# Nanobody substitutions against human carboxypeptidase Z

The target is human carboxypeptidase Z (CPZ): NPAGECHRPPAADSATCVDLQLRTCSDAAYNHTTFPNLLQHRSWEVVEASSEYILLSVLHQLLEGQCNPDLRLLGCAVLAPRCEGGWVRRPCRHICEGLREVCQPAFDAIDMAWPYFLDCHRYFTREDEGCYDP

The starting nanobody, numbered sequentially along its chain: QVQLQESGGGLVQPGGSLRLSCAASGFTFDDYGMSWVRQAPGEGREWVSSISSSGGRTTYADSVKGRFTIARDNVKNTLYLLMDSLKSDDTAVYYCAKPHSKGWMFQGDYWGQGTQVTVSS

Predicted structure:
Amino acid sequence: NPAGECHRPPAADSATCVDLQLRTCSDAAYNHTTFPNLLQHRSWEVVEASSEYILLSVLHQLLEGQCNPDLRLLGCAVLAPRCEGGWVRRPCRHICEGLREVCQPAFDAIDMAWPYFLDCHRYFTREDEGCYDP
Amino acid sequence: QVQLQESGGGLVQPGGSLRLSCAASGFTFDDYGMSWVRQAPGEGREWVSSISSSGGRTTYADSVKGRFTIARDNVKNTLYLLMDSLKSDDTAVYYCAKPHSKGWMFQGDYWGQGTQVTVSS
């Protein structure tokens, strides 16, 4: 039942939750994530070697402090998605869209495109689908 | 096909200097910002420096600020890292990196094979 037992179809939604182990994401509001992540990385070694994680870890310096920590935490929700009780929670699309608009001047100032791995429609879900606010 | 080839690494004493080069081909070099990234033994990759497509903007990790200078030559399609006041902590394989998208963003999947820098007394 809804009190923590899953009565929903458990197709591909079920996951094994593991401890979140990314230094860049240590201040996330949750402590557990899963593999594969939303970019299909399958281990911490792959994540930590990835261009996406490296960019995320320095994005605040590139933007001269603008948009931190919200943008960094948005990226954490893609690279280390929230996993709770055997279920993966996707981050909310409207949060991504709001940050993109607010942060656009900072990206424009350094001639930097919005990161492809933060595509608001590809990795983020609508509020009525049970997303969370990262 | 995107190709990035680093060179200029070597063994140097603490306090010494090196100049790294990265020859780029297979894409329009001056459309993209470029970056240097390094990886020490047993550690993840660490961003070092980035430069805008025109060369007009540069940024550096705190650990190298004031000691390293990134530069580019858009005529020769070459990226440089001038390293001064080298410390043992700078020992790593150094890679140049091309971003996935145009602009100055370090977010690409393209890396060279790397060049080893070893700082040892």
């Amino acid at each position: 039942n809804p009190a923590g037992e899953c009565h929903r179809p458990p197709a591909a939604d079920s996951a094994t939750c593991v401890d979140l182990q990314l230094r860049t994401c240590s201040d996330a509001a949750y402590n557990h994530t899963t593999f594969p992540n939303l970019l299909q990385h399958r281990s911490w070694e792959v994540v930590e070697a990835s261009s996406e994680y490296i960019l995320l870890s320095v994005l605040h310096q590139l933007l001269e402090g603008q948009c931190n920590p919200d943008l960094r935490l948005l990226g954490c929700a893609v690279l280390a998605p929230r996993c709770e009780g055997g279920w993966v929670r996707r981050p909310c699309r409207h949060i991504c869209e709001g940050l993109r608009e607010v942060c656009q001047p900072a990206f424009d100032a350094i001639d930097m495109a919005w990161p492809y791995f933060l595509d608001c429609h590809r990795y983020f879900t609508r509020e009525d689908e049970g997303c969370y606010d990262p | 096909q995107v190709q990035l080839q680093e060179s200029g690494g070597g063994l140097v004493q603490p306090g010494g200097s090196l100049r790294l080069s990265c020859a780029a081909s297979g894409f329009t070099f001056d459309d993209y910002g470029m970056s240097w990234v390094r990886q020490a033994p047993g550690e993840g990759r660490e961003w070092v420096s980035s430069i805008s497509s025109s060369g007009g903007r540069t940024t550096y990790a705190d650990s190298v600020k004031g000691r390293f200078t990134i530069a580019r030559d858009n005529v020769k399609n070459t990226l440089y890292l001038l390293m001064d006041s080298l410390k043992s902590d700078d020992t790593a394989v150094y890679y140049c990196a091309k971003p996935h998208s145009k602009g100055w963003m370090f977010q690409g999947d393209y890396w060279g094979q790397g060049t080893q820098v070893t700082v040892s007394s």

Nothing here has been assayed; all structures and effects on binding are computed predictions.

## Histidine 100 to methionine, tryptophan 104 to leucine, methionine 105 to alanine

How do these substitutions in the binder's CDR3 loop compare with the start?

Predicted affinity is lower. Two aromatic side chains are removed, but neither design can be placed reliably on CPZ, so contacts cannot explain the drop.

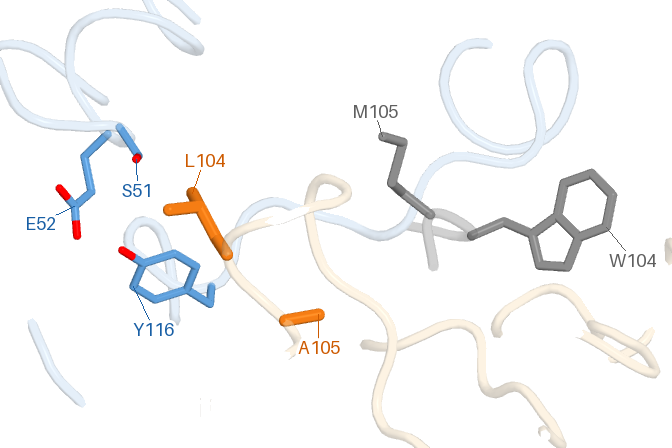
Tryptophan 104 to leucine and methionine 105 to alanine near target Ser51, Glu52 and Tyr116 (blue), with the old binder overlaid on the new pose, old side chains gray and new ones orange. These views use one predicted model apiece and draw its polar contacts as dashes; the description keeps to bonds found in a majority of the models.

## Arginine 57 to tryptophan, methionine 105 to tyrosine, aspartate 109 to valine

What follows from changing the binder's CDR2 and CDR3 together?

The modelled interaction gets weaker. Each loop loses a charge, but the binding geometry remains uncertain, leaving the cause unknown.

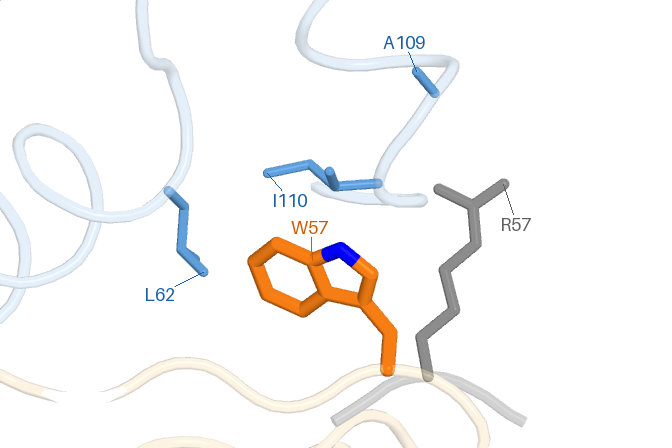
Arginine 57 to tryptophan beside target Leu62, Ala109 and Ile110.

## Arginine 57 to tryptophan, methionine 105 to phenylalanine, phenylalanine 106 to tryptophan

What do three aromatic substitutions in those loops do?

Predicted affinity falls. Again there are no dependable contacts to interpret, and the start remains the running best.

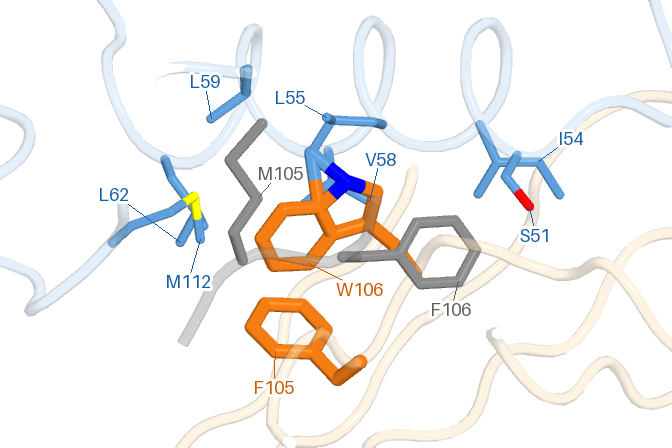
Phenylalanine 106 to tryptophan and methionine 105 to phenylalanine near target Leu55, Val58 and Met112.

## Methionine 105 to tryptophan, glutamine 107 to proline, glycine 108 to tryptophan

How does the binder fare with these rings in CDR3?

Predicted affinity rises slightly, and this design becomes the running best. It adopts a defined pose: binder Pro107 rests against target Tyr116, while binder Trp108 lies on target Ile54 and hydrogen-bonds through its own backbone to Ser51. Binder Trp105 has no consistent partner. Adding proline and removing glycine may stiffen the loop, though no single substitution can take the credit.

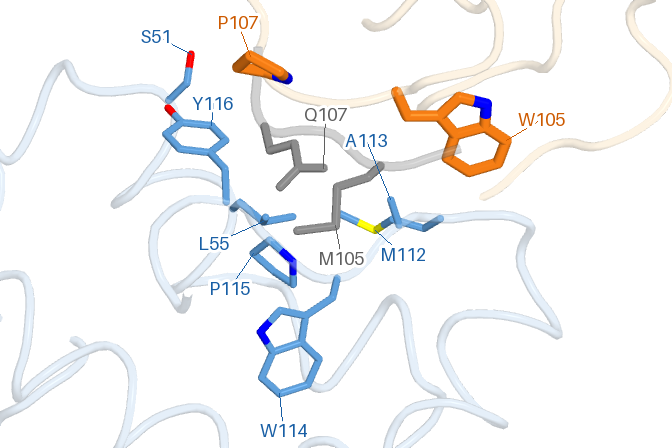
Glutamine 107 to proline and methionine 105 to tryptophan near target Ser51, Met112 and Tyr116.

## Tryptophan 105 to methionine, proline 107 to alanine, tryptophan 108 to glycine

What if two of these CDR3 positions revert, and 107 takes alanine?

The modelled interaction is weaker than for the running best. The pose that reached target Ser51, Ile54 and Tyr116 becomes uncertain, perhaps because the loop is more flexible and offers less surface.

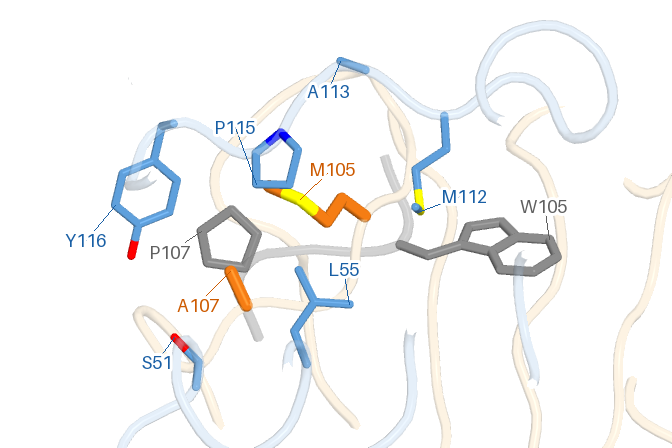
Tryptophan 105 to methionine and proline 107 to alanine near target Leu55, Met112 and Tyr116.

## Tryptophan 105 to methionine, proline 107 to arginine, tryptophan 108 to glycine

And if arginine accompanies the same reversions?

Predicted affinity falls steeply, and the binder's placement is again unreliable. Only position 107 differs from the previous design, so a long, charged side chain seems less suitable there than alanine, though no contacts show why.

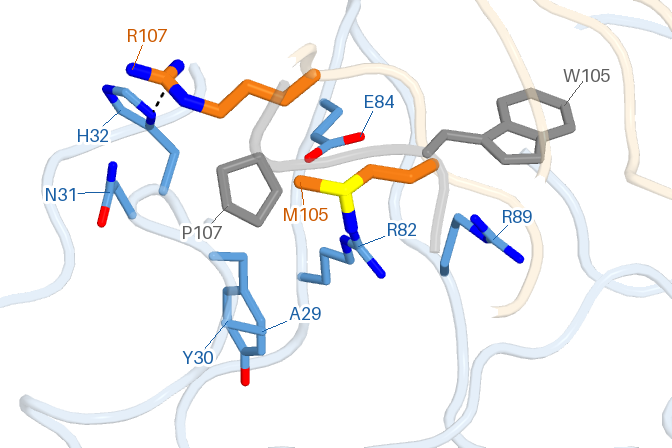
Tryptophan 105 to methionine and proline 107 to arginine near target Tyr30, Arg82 and Glu84, with the old binder overlaid on the new pose.

## Threonine 59 to tryptophan

What does a large ring do at this CDR2 position?

The modelled interaction gets much stronger, and the substitution carries forward. Binder Thr59 only grazes target Leu62, whereas tryptophan presses against both Leu62 and Ile110. Covering these nonpolar helix residues probably outweighs the contact lost between binder Phe106 and target Met112.

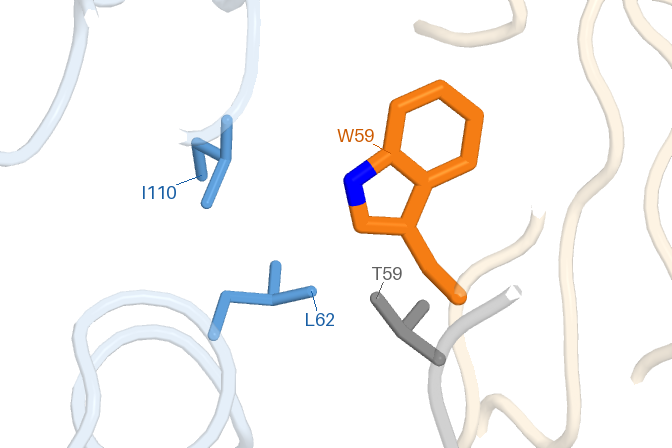
Threonine 59 to tryptophan beside target Leu62 and Ile110.

## Tryptophan 104 to valine

How does shrinking this CDR3 side chain affect the design?

Predicted affinity is essentially unchanged, so the running best keeps Trp104. Valine touches target Asp111 instead of Met112 and Ala113.

Elsewhere, binder Trp59 reaches target Asp111, binder Trp105 hydrogen-bonds to the target's Ile110 backbone, and binder Phe106 regains target Met112. However, Trp59 leaves target Leu62, and binder Trp108 loses its bond to target Ser51. The gains and losses plausibly cancel.

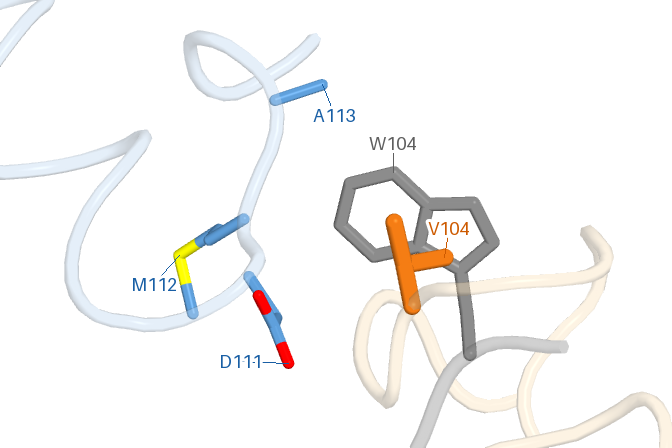
Tryptophan 104 to valine beside target Asp111, Met112 and Ala113.

## Tryptophan 104 to tyrosine

What about a single aromatic ring at the same position?

Predicted affinity is higher, making this the running best. Tyrosine keeps tryptophan's contacts with target Met112 and Ala113 and adds Asp111. The gains elsewhere match those with valine, and the Ser51 bond is lost again. Tyrosine's advantage may therefore come from spanning all three target loop residues, which neither valine nor tryptophan does.

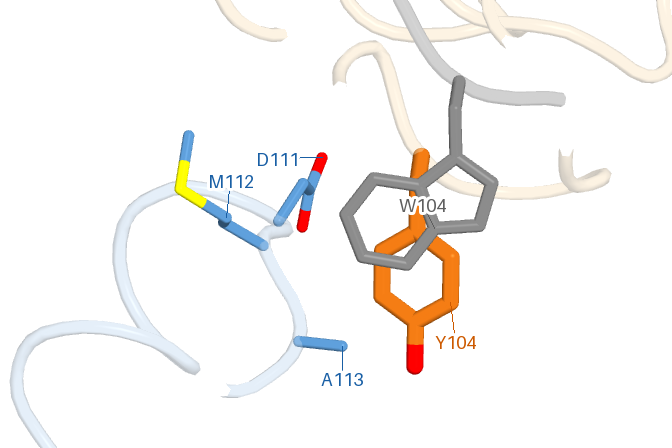
Tryptophan 104 to tyrosine beside target Asp111, Met112 and Ala113.

## Tryptophan 59 to arginine

What happens when this CDR2 position carries a positive charge?

The modelled interaction gets much weaker. Arginine still touches target Ile110 and replaces packing against Asp111 with a salt bridge. Meanwhile, binder Arg57 loses its hydrogen bond to the target's Ala109 backbone, and binder Trp105 leaves target Met112. The new charge pair apparently cannot compensate for these losses and the missing ring.

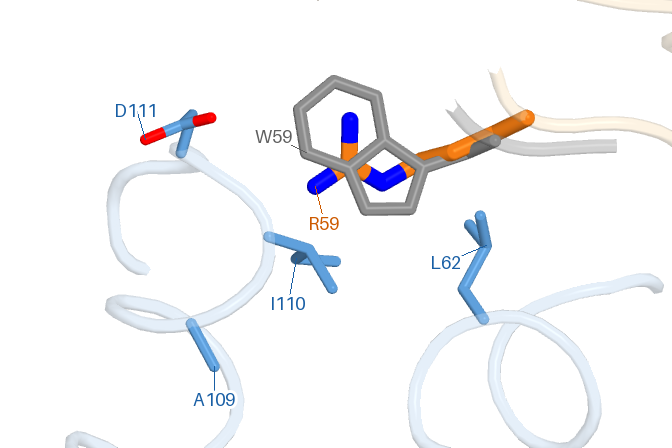
Tryptophan 59 to arginine near target Leu62, Ala109, Ile110 and Asp111.

## Proline 107 to serine

How does a small polar residue fare here in CDR3?

Predicted affinity is far lower. Proline sits against target Tyr116, while serine merely brushes it and Ser51. Some contacts form elsewhere, including binder Tyr104 with target Tyr116, but binder Trp47 leaves target Val58, and binder Trp59 and Tyr104 both lose their packing against target Asp111. Proline's rigidity may help position the wider interface.

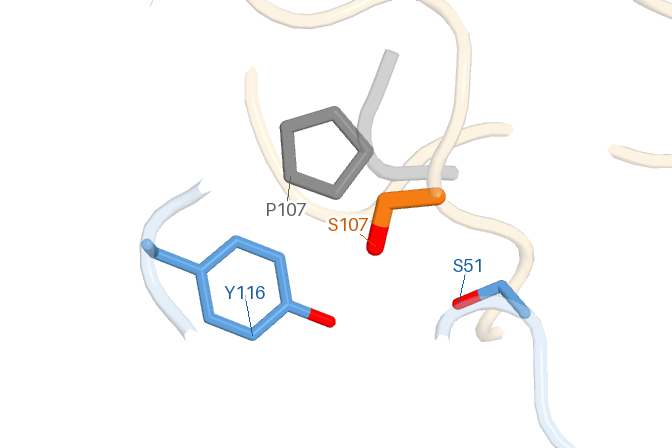
Proline 107 to serine beside target Ser51 and Tyr116.

## Tryptophan 105 to methionine

What does this CDR3 reversion do alone?

Predicted affinity falls sharply. Tryptophan lies against target Leu62 and Met112 and hydrogen-bonds to the Ile110 backbone. Methionine, slimmer and lacking a side-chain hydrogen-bond donor, only skims Ile110 and Asp111. Other contacts shift too, with binder Phe106 leaving target Ser51 for Leu62, but the rearrangement seems unable to replace the indole ring.

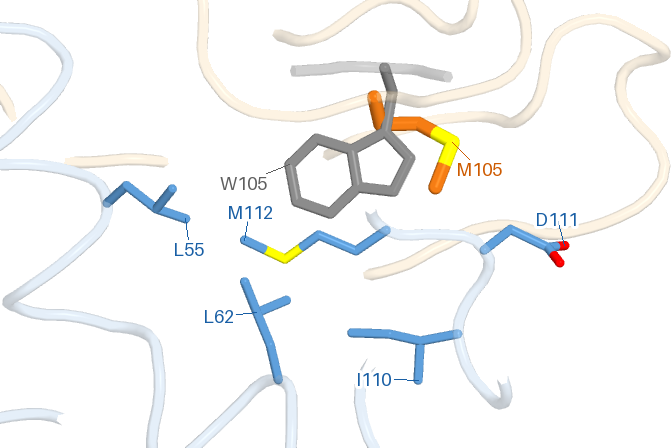
Tryptophan 105 to methionine near target Leu62, Ile110, Asp111 and Met112.

## Arginine 57 to histidine, tryptophan 59 to tyrosine, tyrosine 104 to phenylalanine

What comes of using related side chains across CDR2 and CDR3?

The modelled interaction becomes far weaker. Binder His57 hydrogen-bonds to target Asp111, giving up arginine's salt bridge there and its bond to the Ala109 backbone. Binder Tyr59 keeps target Ile110 and hydrogen-bonds to Asp111, while binder Phe104 retains tyrosine's partners.

Binder Trp105 also loses its bond to target Ile110, and binder Phe106 leaves target Tyr116. The lost polar contacts may matter, but the substitutions' effects cannot be separated.

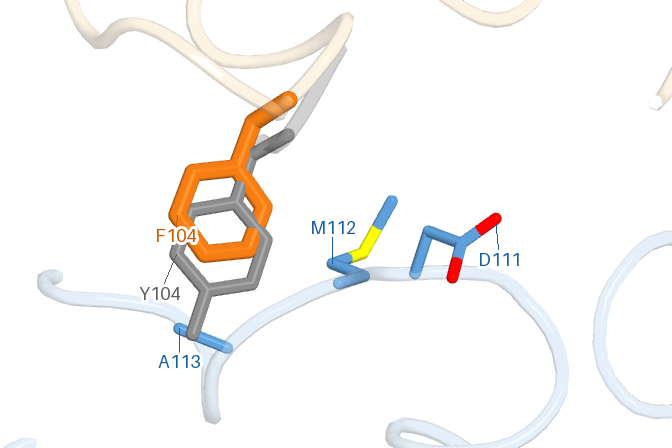
Tyrosine 104 to phenylalanine beside target Asp111, Met112 and Ala113.

## Tyrosine 104 to lysine, tryptophan 105 to arginine, tryptophan 108 to histidine

How does a more basic CDR3 compare?

Predicted affinity is much lower, and the binder no longer has a trustworthy pose. The replaced rings cover target Ile54, Leu62, Met112 and Ala113, a nonpolar surface that probably suits this charged and polar set poorly.

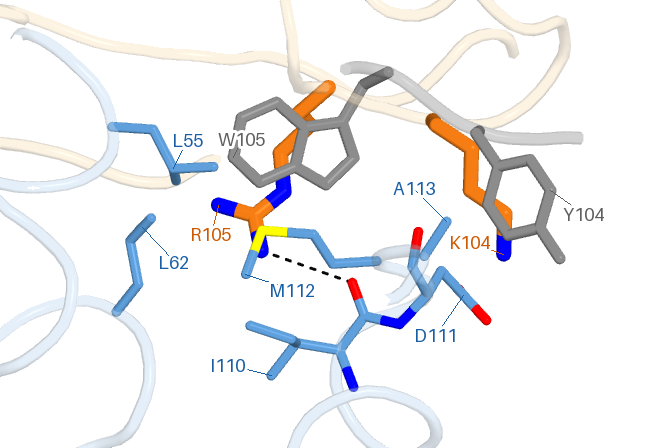
Tyrosine 104 to lysine and tryptophan 105 to arginine near target Leu62, Ile110, Asp111 and Met112.

## What CPZ wants from a binder

The best design overall carries Trp59, Tyr104, Trp105, Pro107 and Trp108, and its predicted affinity is far higher than the start's.

Its sequence is: QVQLQESGGGLVQPGGSLRLSCAASGFTFDDYGMSWVRQAPGEGREWVSSISSSGGRTWYADSVKGRFTIARDNVKNTLYLLMDSLKSDDTAVYYCAKPHSKGYWFPWDYWGQGTQVTVSS

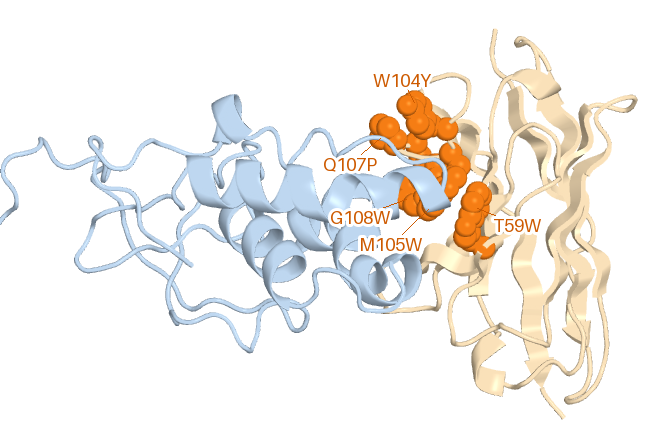
The final complex, with CPZ pale blue, the binder pale orange and side chains that differ from the start as orange spheres.

The predictions favor broad aromatic coverage of the target's nonpolar helix surfaces and the adjoining loop. Single substitutions support tryptophan at binder position 59 against target Ile110, tyrosine at 104 across target Asp111 to Ala113, and rigid proline at 107 against target Tyr116. At binder position 105 they favor tryptophan, which both covers target Leu62 and Met112 and offers a hydrogen bond.

Other roles are inferred from the modelled contacts and are not tested singly. Binder Arg57 pairs its positive charge with target Asp111, binder Phe106 nestles among target Leu55, Met112, Tyr116 and Phe117, and binder Trp108 covers target Ser51 and Ile54. The binder's framework residues Arg45, Trp47 and Asp62 extend the interface.

The predictions argue against trading the interface rings for charged or flexible side chains, even where a salt bridge results, and against adding aromatic bulk without regard to position.